Variants of an antibody Fv against ribosomal protein bS18

The target is small ribosomal subunit protein bS18 from the Terrabacteria group: MSEQNSRPQNSERPQRSRRPQGGPRRRRKVDYIAANHIEFIDYKNTELLERFISERGKILPRRVTGTSAKNQRKVTTAIKRARIMALLPFVTED

The starting Fv, with heavy chain (HC) and light chain (LC) each numbered sequentially: VH: QVQLVQSGAEVKKPGSSVKVSCKASGGNFLTQYNHWVRQAPGQGLEWIGRIIAIIDSINYNQKFKGRATITADKSTSTAYMELSSLRSEDTAVYYCARTDVGIIRYLAYWGQGTLVTVSS VL: QIQLTQSPSSLSASVGDRVTITCSASSSVSSMYWYQQKPGKAPKAWIYYTSRLQSGVPSRFSGSGSGTDYTLTISSLQPEDFATYYCQQYGISKFTFGGGTKVEIK

The predicted pose of the binder on its target:
Amino acid sequence: MSEQNSRPQNSERPQRSRRPQGGPRRRRKVDYIAANHIEFIDYKNTELLERFISERGKILPRRVTGTSAKNQRKVTTAIKRARIMALLPFVTED
Amino acid sequence: QVQLVQSGAEVKKPGSSVKVSCKASGGNFLTQYNHWVRQAPGQGLEWIGRIIAIIDSINYNQKFKGRATITADKSTSTAYMELSSLRSEDTAVYYCARTDVGIIRYLAYWGQGTLVTVSS
Amino acid sequence: QIQLTQSPSSLSASVGDRVTITCSASSSVSSMYWYQQKPGKAPKAWIYYTSRLQSGVPSRFSGSGSGTDYTLTISSLQPEDFATYYCQQYGISKFTFGGGTKVEIK
Repeated sequence: MSEQNSRPQNSERPQRSRRPQGGPRRRRKVDYIAANHIEFIDYKNTELLERFISERGKILPRRVTGTSAKNQRKVTTAIKRARIMALLPFVTED
Repeated sequence: QVQLVQSGAEVKKPGSSVKVSCKASGGNFLTQYNHWVRQAPGQGLEWIGRIIAIIDSINYNQKFKGRATITADKSTSTAYMELSSLRSEDTAVYYCARTDVGIIRYLAYWGQGTLVTVSS
Repeated sequence: QIQLTQSPSSLSASVGDRVTITCSASSSVSSMYWYQQKPGKAPKAWIYYTSRLQSGVPSRFSGSGSGTDYTLTISSLQPEDFATYYCQQYGISKFTFGGGTKVEIK
């Protein structure tokens, strides 16, 4: 009775897998609102809000801007108010 | 159709100030972005600043902060740009320009320009 | 602040030539905007969102690019196209213009 249970394995360093990032993943971005200590997100502050809309007026997702979920909600509300006041554009399609 | 009509040419001495007007018709003067751009003879375009009239939101090119003053008169739909402490290098054509609805990053409409000449 | 470098600063070309003007940004921008200016006249809005032609702009004009490198191309130069072309970007509420490219008759 003999049982060879294993075959020799080449001694190779396991290939370290790249960090598990497939599909859309966040680039290293900083939440601009938090980093600049912005406490109140005013719908009239179009200079701030412009950072969070695309050239066609679409609200940019958190993945692109690095914005926290809490701040994203505040920014979205402010942008929608600014649109109603005609200070920022609604989405323009091609 | 949006039209922007500017005040006439001016000749100024160094150290003085000039105030250029831009009367708008058509579009939405209050909410569209009203910009000022200048062009020295034989040179390129240089952005000075802009105003959003309904909220008096003004943003300047840092180069002109402290010398340029941008204002608007809502009742006459007229934007103004005043430049103080004039020097010979301020000799330029001064343009007003306005964004279109829905495109805030693009100067869709331009005034005819105002030549300001600064000479001793 | 983002700087825009246009190349060439001037060029001479003949009617019918294909002309390409470049605009390079010092850091990545999302879109490029272009203006045409004839001597003694105000600039005219020409191309927006990198590749969209303003109403009335002939189809021989095209724009392209991404990141830091953008172009304006005229497929077959016409006499009315002799002008100076400026690129522009908008970042953080600040407008920046390129230095211009003058297109002249050869």

Every structure and outcome here is predicted, and none comes from measurement.

The first trial is LC Y90→D, which is predicted to associate with the target less readily than the start. The CDR-L3 tyrosine lies against target E50 and hydrogen bonds to it. The variant has no reliable pose, but a short acid probably loses that contact and repels the glutamate. The start remains the working design.

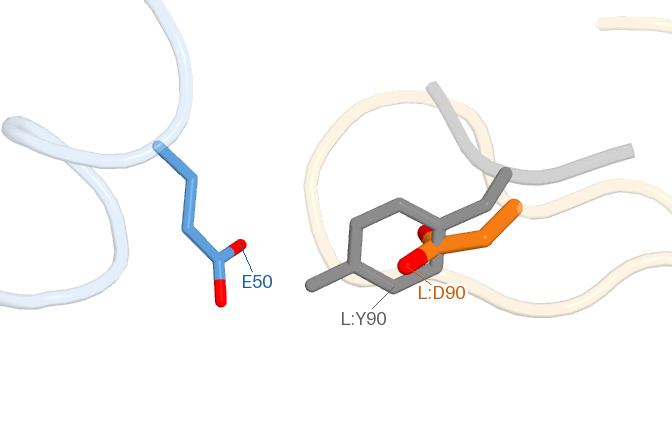
LC Y90→D near target E50, with the old side chain gray, the new one orange and the target blue. In every panel, a dashed line is a polar contact in that particular model; only those that persist from model to model count as bonds in the text.

LC S31→Y + LC R52→N is compared with the working design, and its predicted binding is about equivalent. LC S31 in CDR-L1 hydrogen bonds to target E55, and LC R52 in CDR-L2 forms a salt bridge with target D94. Neither replacement can be placed confidently, so the contacts do not explain the tolerance. Neither swap is kept.

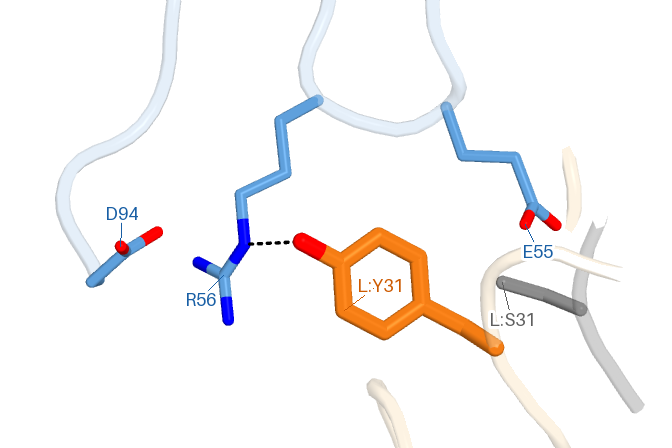
LC S31→Y with target E55, R56 and D94.

Once HC R50→N is made, the binder is expected to grip more loosely. This CDR-H2 arginine only grazes target T46 and E47, and the asparagine's position is uncertain. A positive charge near this acidic helix may help even without close contact. The arginine stays.

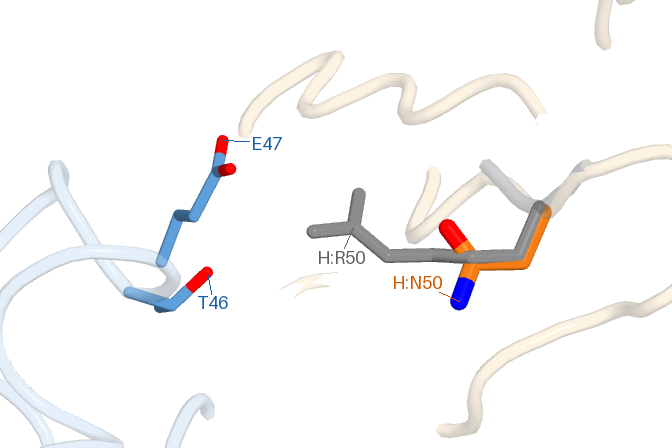
HC R50→N, laid onto the working design's pose, with target T46 and E47.

The HC G102→R + LC S93→G variant is modelled to associate about as readily as the working design. In CDR-H3, arginine brushes target P89 and T92 just as glycine does. In CDR-L3, removing the serine costs a contact with target E47 and a hydrogen bond to E50, while LC S30 gains a bond to target E55. These changes may offset each other, and the pair is dropped.

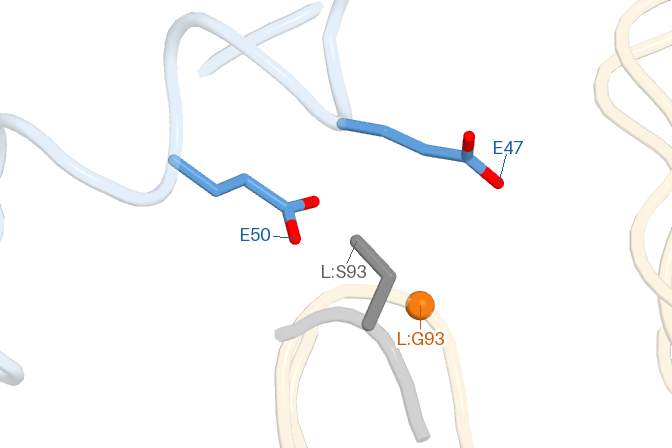
LC S93→G with target E47 and E50.

For HC G102→E, computed binding comes out level with the working design. The glutamate skims target P89, F90 and T92, adding little to glycine's faint contacts. This position seems too peripheral for the acid to matter, and glycine is retained.

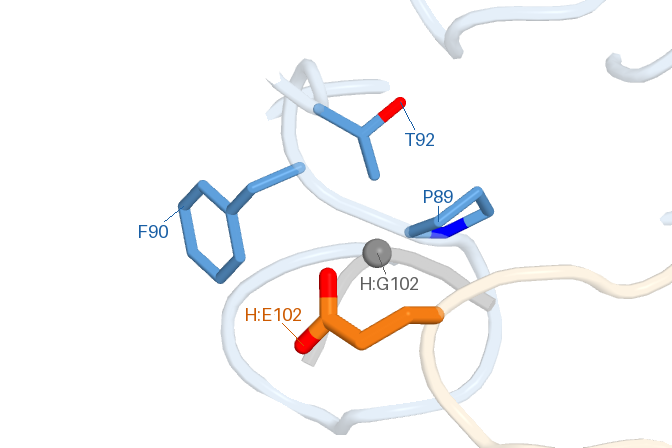
HC G102→E with target P89, F90 and T92.

With HC Y33→R, the binder is predicted to grip far more tightly. The CDR-H1 tyrosine hydrogen bonds to target E50 and the backbone of L87. Arginine keeps the backbone bond and makes a salt bridge with E50, its long, positive side chain serving both partners. That pairing apparently outweighs two losses, the HC I52 contact with target T46 and the HC R105 bond to the backbone of target S54. This becomes the working design.

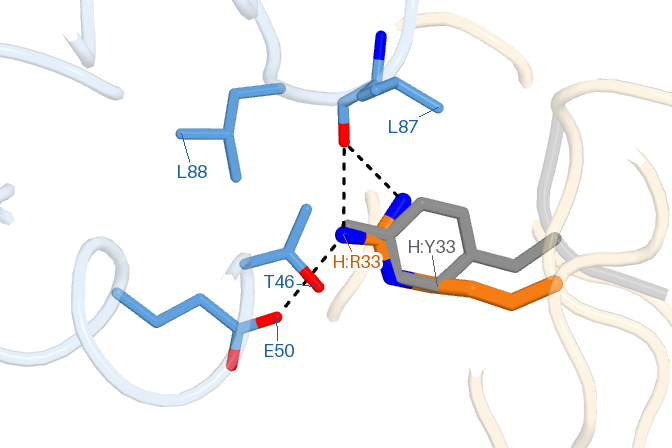
HC Y33→R with target T46, E50, L87 and L88.

HC T31→F gives a variant expected to associate less readily than the working design. The CDR-H1 threonine rests on target A86. Phenylalanine reaches M85 as well, and HC R105 regains its bond to the backbone of target S54. The added contacts do not account for the decline, though the ring may be too bulky here. Threonine stays.

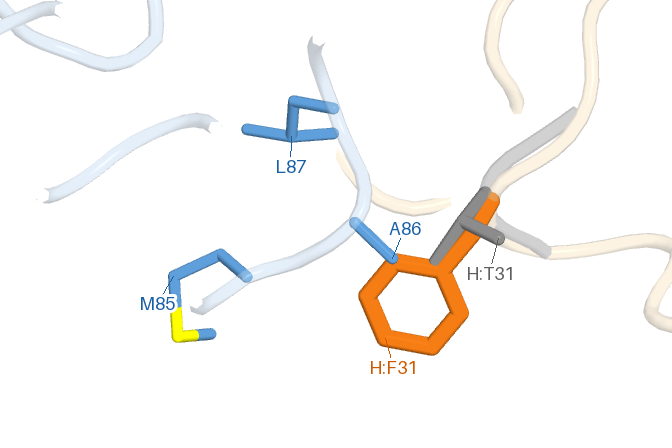
HC T31→F with target M85, A86 and L87.

HC G102→R + LC Y33→W is set against the working design, and its predicted binding is better. The arginine again only brushes target P89 and T92. In CDR-L1, tryptophan trades the tyrosine's hydrogen bond to target E55 for a light touch. Elsewhere, LC Y49 gains a bond to the backbone of E55 and LC I92 meets target E47. The benefit may come from the light chain settling differently, but neither swap can be credited alone. Both are carried forward.

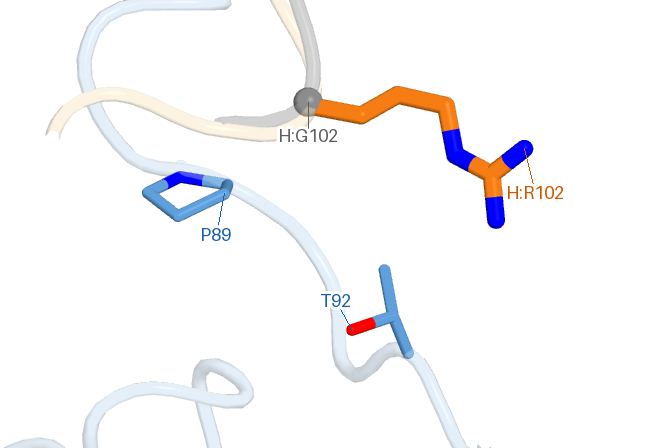
HC G102→R with target P89 and T92.

After LC Y49→F, the modelled grip is about as tight as before. Losing the hydroxyl removes the hydrogen bond to the backbone of target E55, while the ring still lies against E55 and R56. Packing therefore seems to matter more than the bond at this CDR-L2 position. The working design keeps tyrosine.

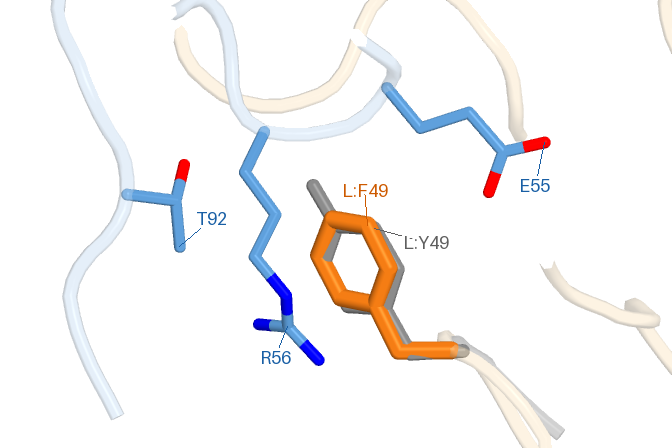
LC Y49→F with target E55, R56 and T92.

The HC V101→P variant is predicted to associate about as readily as the working design. Both residues make only glancing contact with target P89, which suggests that this CDR-H3 side chain contributes little directly. A salt bridge that HC R50 makes with target E47 in the working design disappears at no evident cost. The swap is not adopted.

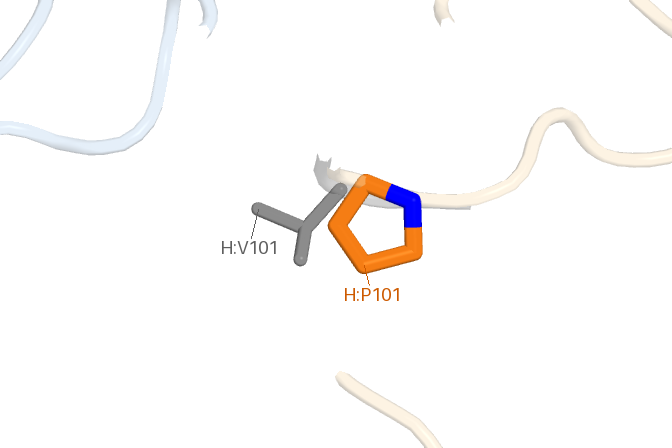
HC V101→P, with no target residue close enough to be drawn.

LC S93→P is weighed against the working design, and its computed binding is better. The serine hydrogen bonds to target E50 through its backbone, whereas proline, which has no backbone NH, only grazes E47. The contacts offer no explanation for the gain. One possibility is that proline holds CDR-L3 in a shape suited to the target helix. The swap joins the working design.

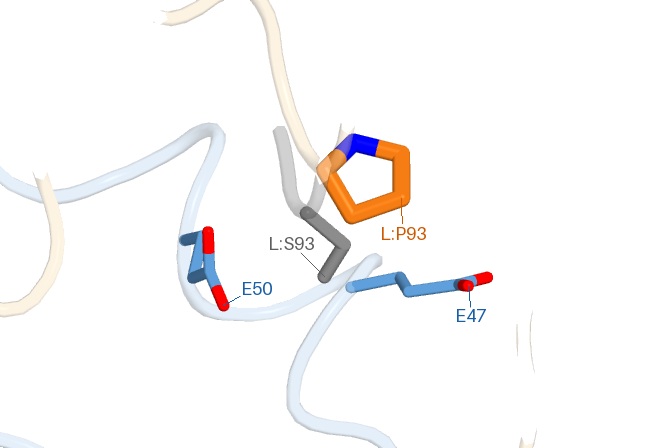
LC S93→P with target E47 and E50.

Once LC R52→L is made, the binder is expected to hold on about as tightly as the working design. Arginine lies against target D94, forming a salt bridge and a bond to its backbone, but it also sits near the like charge of target R56. Leucine scarcely reaches D94. Lost attraction and relieved repulsion may cancel, and arginine is retained.

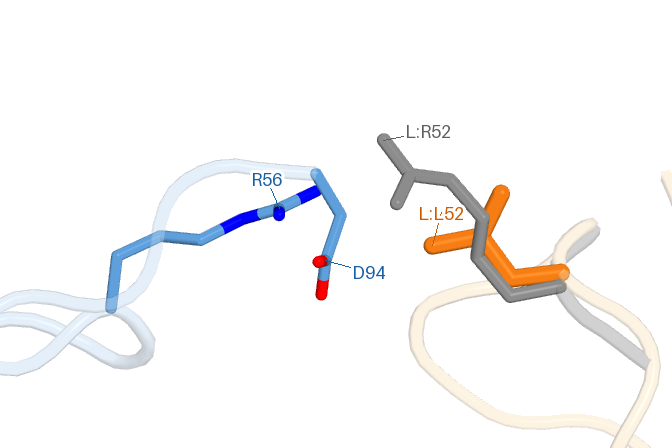
LC R52→L with target R56 and D94.

HC R33→L + HC R105→F yields a variant predicted to associate far less readily. HC R33 links target E50 and the L87 backbone, while HC R105 in CDR-H3 leans on target E55. No dependable pose emerges for the variant. Leucine can form neither polar link, a likely cause, although this trial cannot separate the two swaps. Both arginines stay.

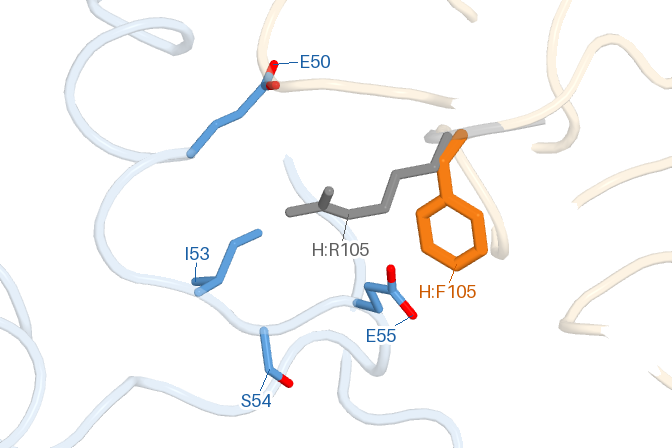
HC R105→F, laid onto the working design's pose, with target E50, I53, S54 and E55.

For HC R33→E, predicted binding is far worse than that of the working design. The variant cannot be placed reliably, but glutamate cannot reproduce the salt bridge to target E50 and probably loses the L87 backbone bond too. It would also set one negative charge against another. The swap is discarded.

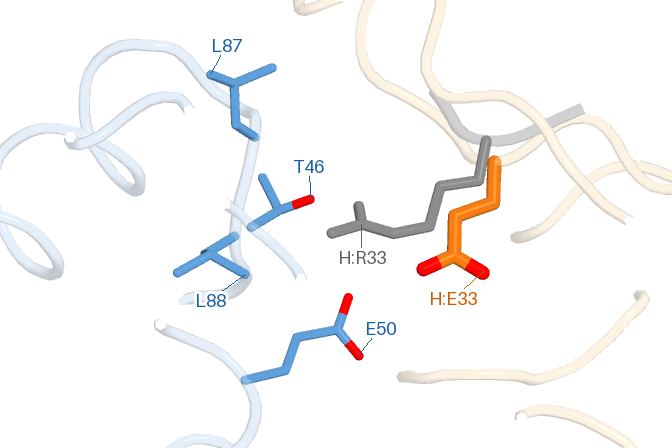
HC R33→E, laid onto the working design's pose, with target T46, E50, L87 and L88.

With LC I92→Y, the modelled grip is looser. The CDR-L3 isoleucine nestles against E47, E50 and R51 on the target helix, and tyrosine keeps only the latter two. HC N59 also stops packing against E47, and LC R52 loses its packing and backbone bond with target D94, although HC R105 gains a bond to the backbone of target I53. The larger ring may shift the whole fit. Isoleucine stays.

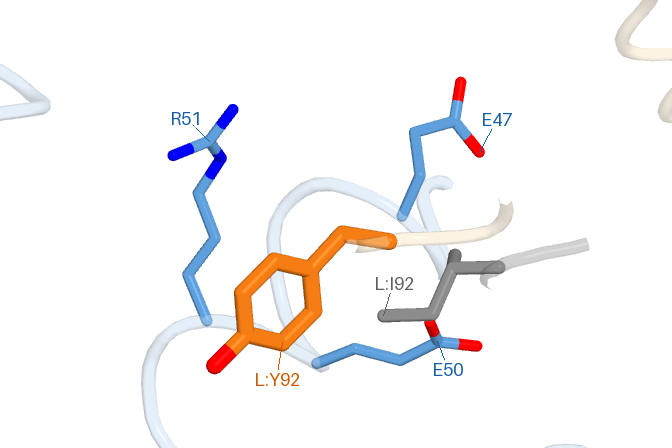
LC I92→Y with target E47, E50 and R51.

The LC I92→N variant is expected to associate less readily than the working design. Asparagine hydrogen bonds to the backbone of target E47 and still touches E50, but gives up packing against E47 and R51. HC N59 loses its packing with E47 too, while LC S30 gains a bond to target E55. The new polar links apparently cannot replace the lost fit, and the swap is dropped.

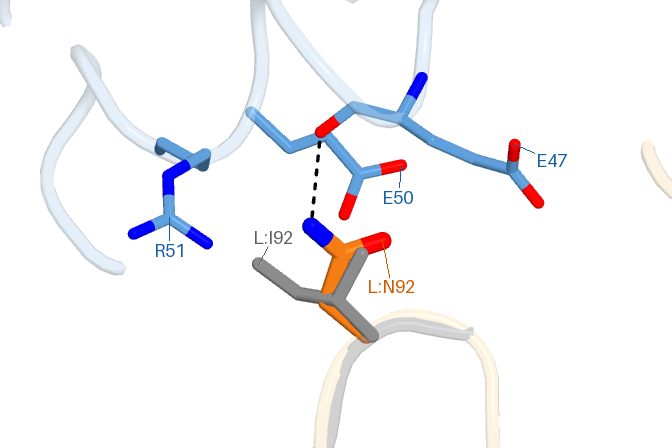
LC I92→N with target E47, E50 and R51.

The best design overall carries HC Y33→R + HC G102→R + LC Y33→W + LC S93→P. It has a confidently modelled interface and is predicted to bind far better than the start.

Its sequence: VH: QVQLVQSGAEVKKPGSSVKVSCKASGGNFLTQRNHWVRQAPGQGLEWIGRIIAIIDSINYNQKFKGRATITADKSTSTAYMELSSLRSEDTAVYYCARTDVRIIRYLAYWGQGTLVTVSS VL: QIQLTQSPSSLSASVGDRVTITCSASSSVSSMWWYQQKPGKAPKAWIYYTSRLQSGVPSRFSGSGSGTDYTLTISSLQPEDFATYYCQQYGIPKFTFGGGTKVEIK

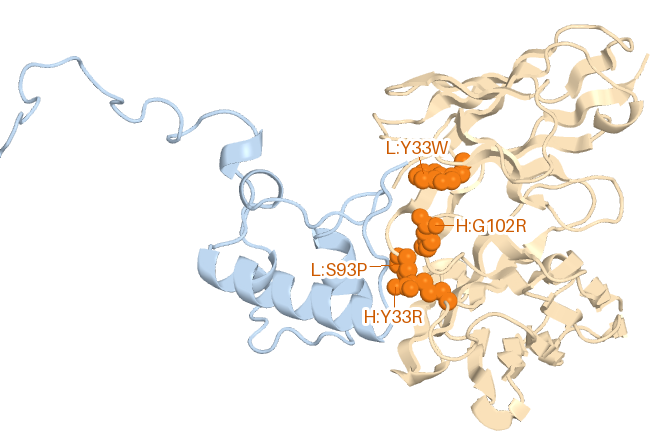
The final complex, with the target pale blue, the binder pale orange and the side chains that differ from the start as orange spheres.

The predictions favor positive charge facing the target's acidic helix at E47 and E50. The strongest preference is for arginine at HC 33, which ties target E50 to the L87 backbone. Arginine is also preferred over asparagine at HC 50, although its salt bridge appears dispensable. Against the same helix, the models favor tyrosine at LC 90, the branched, nonpolar isoleucine at LC 92 and proline at LC 93. HC R102 and LC W33 are supported only as a pair.

HC I55 adds packing against target K44 and L87, and HC I104 against target E50 and P89, though neither is varied here. The contacts with target E55, R56 and D94 look more forgiving, since LC 49 can lose its hydroxyl and LC 52 its charge. The predictions argue against acids facing target E50, large rings at HC 31 or LC 92, a small polar residue at LC 92, and replacing both HC R33 and HC R105 with hydrophobic residues.